The target is peptidyl-tRNA hydrolase from Bacillota, an enzyme that frees tRNA from unfinished peptide chains. The site bound in these designs draws on helices, strands and loops, and mixes charged side chains with aromatic ones. The binder is a nanobody (VHH) of 124 residues.

Target sequence: MRDYRMYILVNEDIKISKGKLAGQVGHAVMSYVYHRMIKPIQERKEYVSLDEYMAEQKKIILKCPQWKLEELEHEGGYFVIRDKGYTQLEPNTLTCVNFGIHTPEELPDWVKELKLYT

Starting nanobody: QVQLVESVGGLVQPGDSLRLSCAASGPDASKYSMAWFRQVPGKEREFVSHIRLAGPRFYADSVEGRFTISRDSAKRTVYLQMNTLAPEDTAAYYCAAVPGRLTGVVYPEDVVSWGQGTLVTVSS

The predicted pose of the binder on its target:
């Protein structure tokens, strides 16, 4: 079984409580999984088996500067989470991006250089 | 608009390595992700590899572990490192530009612009 991990990039330039962040990460995970379950049947062969990932569901939470998250948003095809602003944050605040499932070996160098969110 | 120019391919022996390059130019060159396809005469072009602008990389099952796609953004150049070549890798290889939002496997109908193709022959 390959060492698949889901990489969630959290905006390091905002202040966010642990509870709010946990909810935002939950949004990122659900958006990714939901689209993977619906879209592959209809459109494209996937290289990363969601079934294989689900066995252990490893997740890596990294700090990422906002400008880089905005670059990913502009590129498209990533699951970007923007908070609606009910509490703590201004409306439409970019909180995190689900970068997808990868092995550590396949990860782009710039992502490997990001630090864990702590 | 994007124009793509592949490097010269070659004739190699089984087990050899070969590196292809593809230079992108034009006003839209930085807007597209890059992919490699290959074609054996009489068959349709098949997906080989795809690299997204942010760096995620994808491979066809038949080449995973042997081929590596990479990018030099400063040179607007994409590479395909082909290791442990076998006769079944003989084909015309095409560099391709695809919409940046696409991930995973891409198909010929997704391609915005093709390179001219370059022949790689692995003798038996």
């Amino acid at each position: 079984m390959r060492d698949y991990r889901m990489y969630i990039l959290v905006n390091e330039d905002i202040k966010i409580s642990k509870g709010k962040l946990a909810g935002q990460v939950g949004h990122a995970v659900m958006s990714y999984v939901y689209h993977r379950m619906i879209k592959p049947i209809q459109e494209r062969k996937e290289y990363v088996s969601l079934d294989e990932y689900m066995a252990e569901q490893k997740k890596i939470i990294l700090k990422c500067p906002q400008w880089k998250l905005e670059e990913l948003e502009h590129e498209g095809g990533y699951f970007v989470i923007r908070d609606k602003g009910y509490t703590q944050l201004e409306p439409n605040t970019l909180t995190c991006v689900n970068f997808g499932i990868h092995t550590p070996e396949e990860l782009p160098d710039w992502v490997k250089e990001l630090k864990l969110y702590t | 608009q994007v124009q793509l120019v592949e490097s010269v391919g070659g004739l190699v022996q089984p087990g050899d390595s070969l590196r292809l390059s593809c230079a992108a130019s034009g006003p839209d060159a930085s807007k597209y992700s890059m992919a490699w396809f290959r074609q054996v005469p009489g068959k349709e072009r098949e997906f080989v590899s795809h690299i997204r602008l942010a760096g995620p990389r994808f491979y066809a099952d038949s080449v995973e572990g042997r081929f590596t796609i990479s990018r030099d953004s400063a040179k607007r150049t994409v590479y395909l490192q082909m290791n442990t070549l076998a006769p079944e890798d003989t084909a015309a290889y095409y560099c391709a530009a695809v919409p940046g939002r696409l991930t995973g496997v891409v198909y010929p109908e997704d391609v915005v612009s093709w390179g001219q193709g370059t022949l790689v022959t692995v003798s038996s």

Numbering runs sequentially along each chain and follows no antibody scheme. All structures here are predictions, and every binding outcome is computed from their interfaces rather than measured.

In the starting model, the binder's CDR2 residue Arg52 forms a salt bridge with target Glu75, hydrogen-bonds to the backbone of target Gly76 and rests against target Tyr78. Binder Arg57 hydrogen-bonds to the backbone of target Glu106, and CDR3 reaches target Arg44 and Gly76. Each trial makes substitutions in the parent sequence, meaning the best nanobody so far, and is compared with it.

Trial 1 puts isoleucine in place of Leu53 in CDR2, and computed binding goes up. Leucine simply lies against target Glu75, while isoleucine keeps that contact and adds a hydrogen bond to it through the binder's backbone. Isoleucine branches closer to the main chain, which may hold the loop in a shape suited to that bond. Ile53 is carried forward.

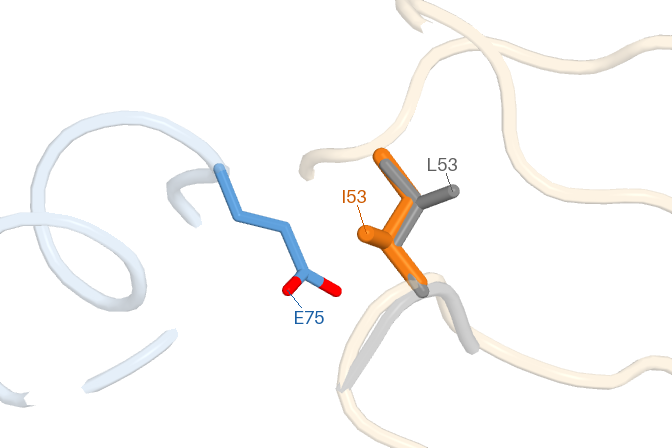
Isoleucine in place of Leu53 beside target Glu75, with the old side chain gray, the new one orange and the target blue. Dashes in these pictures mark polar contacts in a single prediction; some don't hold up in repeat predictions, and the text doesn't count them.

Trial 2, with lysine in place of Arg57 in CDR2, is predicted to be harmless, with no clear gain. In the current parent's model the arginine has no consistent partner on the target, and lysine finds none either. Exchanging one unengaged positive side chain for another plausibly matters little. The parent sequence keeps arginine.

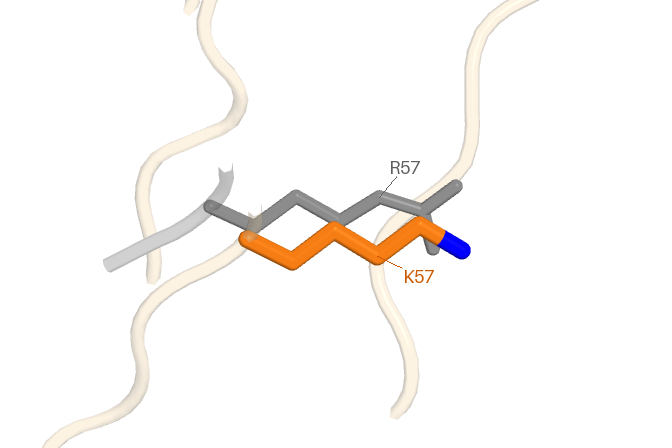
Lysine in place of Arg57, with no target residue near enough to draw.

In trial 3, glutamate in place of Ile53 is expected to hurt greatly. Isoleucine touches target Glu75 and bonds to it through the backbone, whereas the variant cannot be placed reliably on the target. Repulsion between neighboring carboxylates is a likely cause, and Ile53 stays.

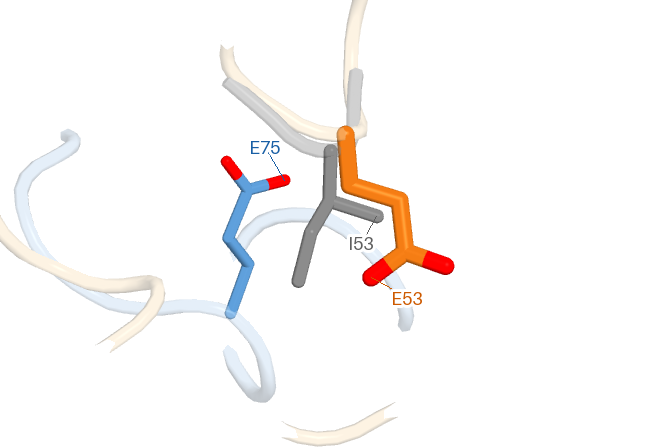
Glutamate in place of Ile53, overlaid on the parent's pose near target Glu75.

Trial 4 combines lysine in place of Arg52, proline in place of Ala54 and, in CDR3, proline in place of Arg101. The calculation strongly disfavors the set, which is dropped. In the parent, Arg52 engages target Glu75, Gly76 and Tyr78, and the Ala54 backbone hydrogen-bonds to target Glu75 and Trp110. Arg101 lies on target Gly76 and shares a main-chain hydrogen bond with Glu75. The variant has no dependable bound model. Proline lacks a backbone NH and lysine offers fewer hydrogen-bond donors than arginine, so any of the three could disrupt this network.

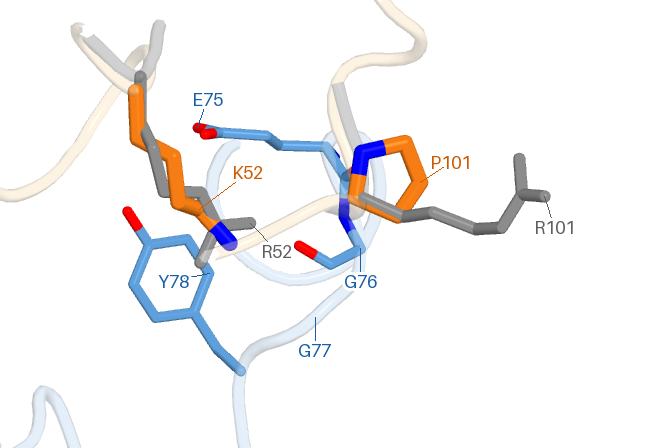
Proline in place of Arg101 and lysine in place of Arg52, overlaid on the parent's pose by target Glu75, Gly76, Gly77 and Tyr78.

Trial 5 introduces tyrosine in place of Phe58 in CDR2, with asparagine in place of Arg101 and tyrosine in place of Leu102 in CDR3. Computed binding goes down, so the parent sequence stands. Its Phe58 leans on target Tyr47, Arg101 on target Glu75 and Gly76, and Leu102 on target Arg44. The variant's placement is too uncertain to show what replaces these contacts, and no single substitution can be blamed.

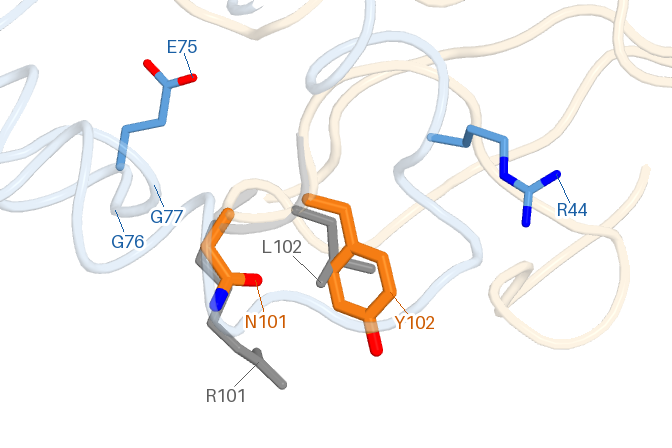
Asparagine in place of Arg101 and tyrosine in place of Leu102, with target Arg44, Glu75, Gly76 and Gly77.

Trial 6 has asparagine in place of Gly55 and glutamate in place of Tyr59 in CDR2, plus tryptophan in place of Tyr107 in CDR3. Together they are predicted to be very harmful, and none is kept. Beforehand, Gly55 grazes target Pro108, Tyr59 grazes target Tyr47, and Tyr107 sits against target Arg44. Afterward, no trustworthy complex emerges. Losing the small, flexible glycine could be responsible, though this trial does not isolate it.

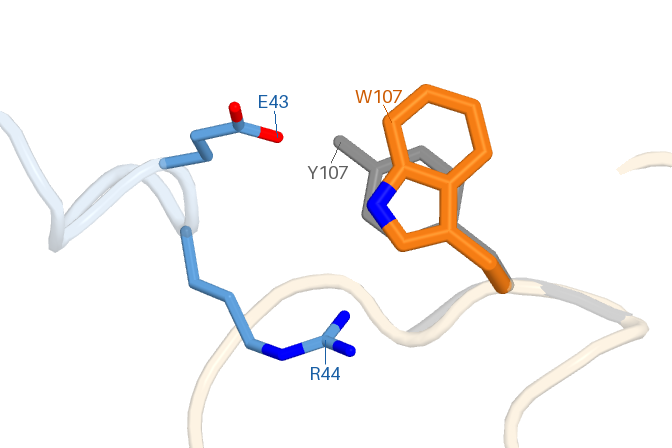
Tryptophan in place of Tyr107, overlaid on the parent's pose near target Glu43 and Arg44.

With tyrosine in place of Ala54 in trial 7, computed binding goes down sharply. Alanine's backbone is close enough to hydrogen-bond with target Glu75 and Trp110, while the tyrosine variant finds no convincing position. A large ring probably cannot fit where the main chain approaches so closely. Ala54 is retained.

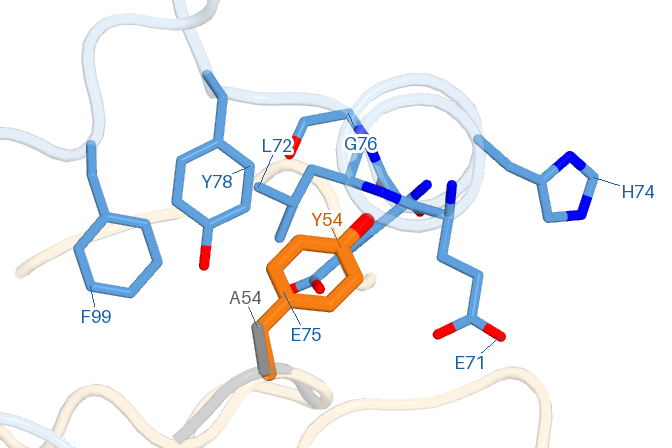
Tyrosine in place of Ala54, overlaid on the parent's pose among target residues including Leu72, Glu75, Tyr78 and Phe99.

Trial 8 brings valine in place of Pro56 and lysine in place of Arg57 in CDR2, and aspartate in place of Tyr107. The combination is expected to help. Valine covers target Phe99 and His102 as proline does, a reasonable match of a compact nonpolar side chain to two rings. Lysine just reaches target Glu106, and aspartate gives up tyrosine's contact with target Arg44 without gaining a stable one. These contacts do not clearly explain the improvement. All three substitutions enter the parent sequence.

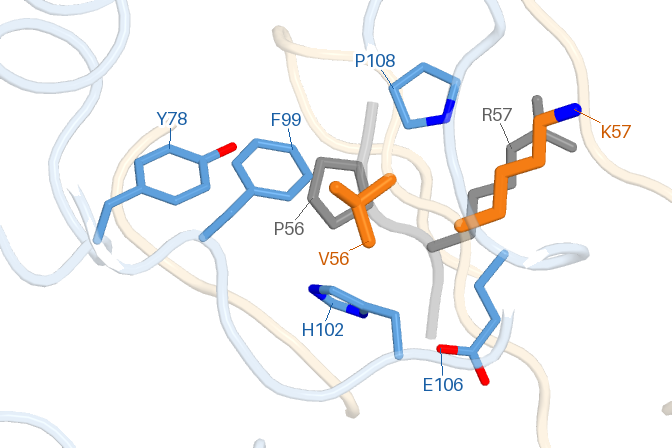
Valine in place of Pro56 and lysine in place of Arg57, with target Tyr78, Phe99, His102, Glu106 and Pro108.

Trial 9 uses valine in place of Ile53, leucine in place of Phe58 and, in CDR3, isoleucine in place of Thr103, and is disfavored by the calculation. Valine preserves both interactions with target Glu75. Position 58 trades a faint contact with target His102 for one with Glu106. Thr103 only brushes target Glu46, whereas isoleucine settles against target Gly77. With so little visibly lost, the cause is unclear. The parent sequence is unchanged.

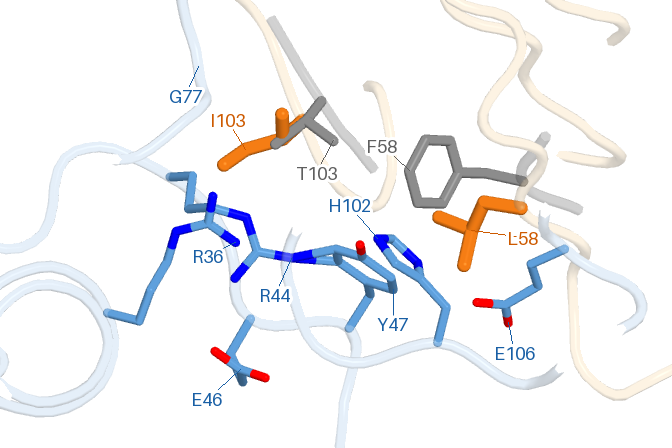
Isoleucine in place of Thr103 and leucine in place of Phe58, with target residues including Glu46, Tyr47, Gly77, His102 and Glu106.

Trial 10 sets arginine in place of Lys57, which is predicted to be helpful. Where lysine hardly meets target Glu106, arginine hydrogen-bonds to the backbones of target Glu105 and Leu107, and its own main chain bonds with that of Glu106. Binder Val56 and Phe58 also close in on Glu106. Arginine's broad guanidinium group can serve several carbonyls at once, which seems to outweigh the nearby positive charge of target Lys112. The two residues are about equal in trial 2, so the advantage apparently depends on context, perhaps the adjacent Val56. Arg57 is carried forward.

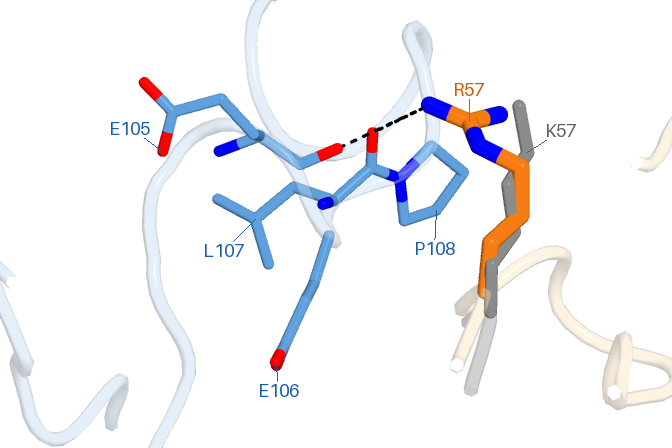
Arginine in place of Lys57, beside target Glu105, Glu106, Leu107 and Pro108.

Isoleucine in place of Gly55, in trial 11, is expected to hurt severely. Glycine skims target Glu106 and Pro108, and with isoleucine the bound arrangement becomes uncertain. There may be no room for a side chain, or the turn may need backbone angles that only glycine adopts easily. Either reading also fits trial 6, and Gly55 stays.

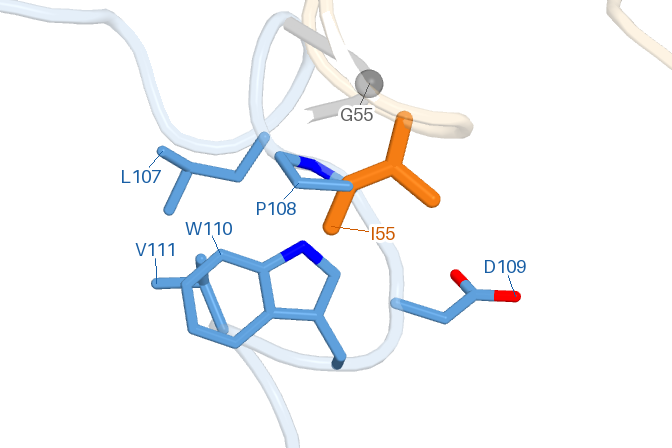
Isoleucine in place of Gly55, overlaid on the parent's pose by target Leu107 through Val111.

In trial 12, asparagine in place of Gly100 in CDR3 sends computed binding far down. Glycine makes only glancing contact with target Glu75 and Gly76. Asparagine presses on Glu75 and hydrogen-bonds to its backbone, and binder Asp107 gains a salt bridge with target Lys45. However, the backbone bond from binder Ile53 to Glu75 disappears. The new side chain may disturb the seating of CDR2 at a cost greater than its added contacts repay. It is not kept.

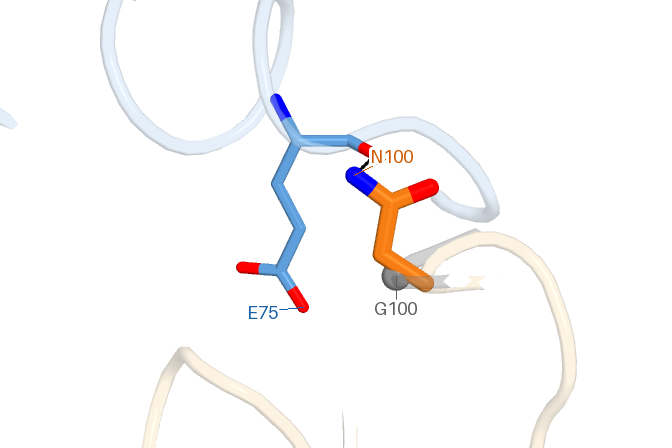
Asparagine in place of Gly100, next to target Glu75.

Trial 13 joins phenylalanine in place of Ala54, tyrosine in place of Gly55 and threonine in place of Asp107. This set is heavily disfavored by the calculation and is discarded. In the parent, Ala54 bonds to target Glu75 and Trp110, Gly55 skirts target Glu106 and Pro108, and Asp107 lightly meets target Lys45. The variant yields no reliable complex. Crowding by the two rings would agree with trials 7 and 11.

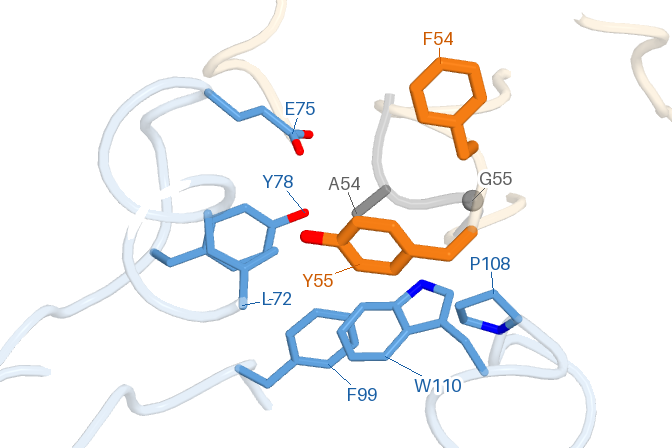
Phenylalanine in place of Ala54 and tyrosine in place of Gly55, overlaid on the parent's pose with target Leu72, Glu75, Tyr78, Phe99, Pro108 and Trp110.

Trial 14 has leucine in place of Tyr59, with histidine in place of Arg101 and isoleucine in place of Val105 in CDR3. Computed binding goes up, and all three are adopted. Position 59 has no lasting target contact before or after, histidine lies on target Gly76 as arginine does, and position 105 loses a marginal contact with target Glu46. Elsewhere, binder Asp107 gains a salt bridge with target Lys45, Val56 and Phe58 ease off target Glu106, and framework Glu64 loses its salt bridge with target Arg2. The benefit may come from a small overall repositioning and cannot be assigned to one substitution.

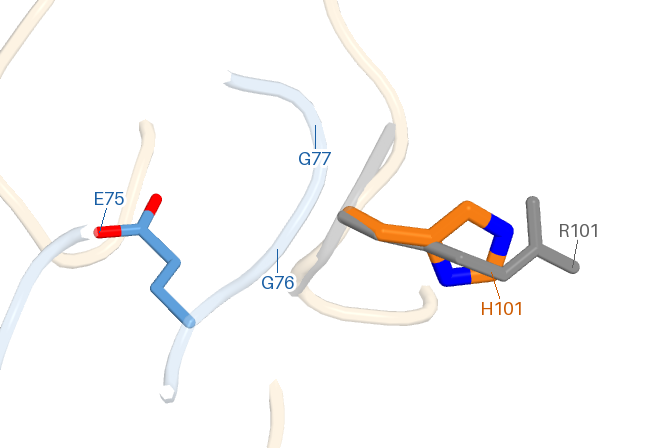
Histidine in place of Arg101, with target Glu75, Gly76 and Gly77.

Trial 15, arginine in place of Ile53, is predicted to be highly harmful. Arginine retains both interactions with target Glu75 but forms no salt bridge to it, and binder Val56 regains contact with target Glu106. The contacts leave the loss unexplained, although a long charged side chain may be costly to confine without a partner. Ile53 remains.

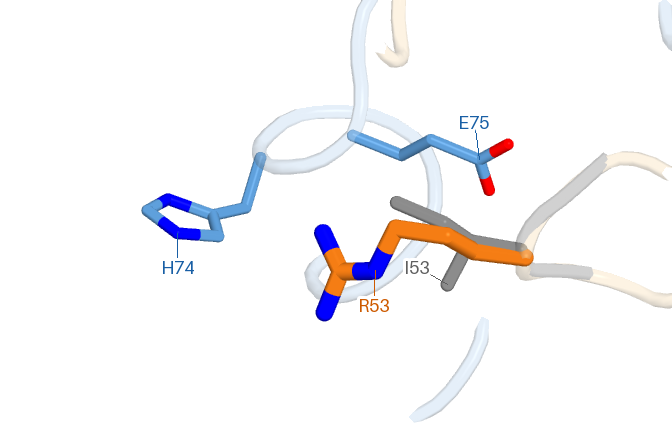
Arginine in place of Ile53, beside target His74 and Glu75.

In trial 16, glutamate in place of Leu59 is expected to hurt. Neither residue touches the target consistently, but binder Arg57 loses its hydrogen bond to the backbone of target Leu107. The added negative charge might draw that arginine aside or be repelled by the acidic target surface. Leu59 is retained.

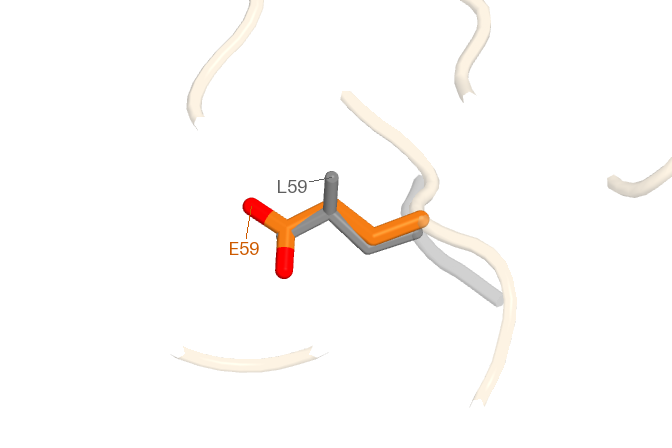
Glutamate in place of Leu59, with no target residue near enough to draw.

The best design overall comes from trial 14, and its computed binding is far above that of the start. It carries Ile53, Val56, Leu59, His101, Ile105 and Asp107, with position 57 back at its original arginine, and its interface is predicted with confidence.

Final nanobody: QVQLVESVGGLVQPGDSLRLSCAASGPDASKYSMAWFRQVPGKEREFVSHIRIAGVRFLADSVEGRFTISRDSAKRTVYLQMNTLAPEDTAAYYCAAVPGHLTGIVDPEDVVSWGQGTLVTVSS

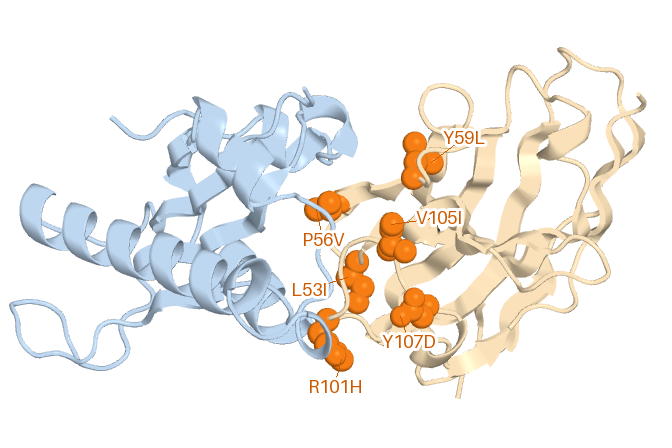
The whole final complex, with the target pale blue, the binder pale orange and side chains that differ from the start as orange spheres.

Against this target, the predictions favor an interface carried mainly by CDR2. Binder Arg52, never varied alone, pairs with target Glu75, while a branched nonpolar isoleucine at 53 supports a backbone bond to the same residue. Positions 54 and 55 do best kept small, as alanine and glycine. A compact nonpolar residue at 56 covers target Phe99 and His102, arginine at 57 grips the target backbone from Glu105 to Leu107, and phenylalanine at 58 meets target Tyr47 and His102. CDR3 adds His101 on target Gly76 and two acidic residues, Asp107 and Asp110, paired with target Lys45. The predictions disfavor either charge at binder position 53, bulk at 54 or 55, asparagine at 100 and glutamate at 59, and they suggest avoiding new contacts that cost CDR2 its hydrogen bonds.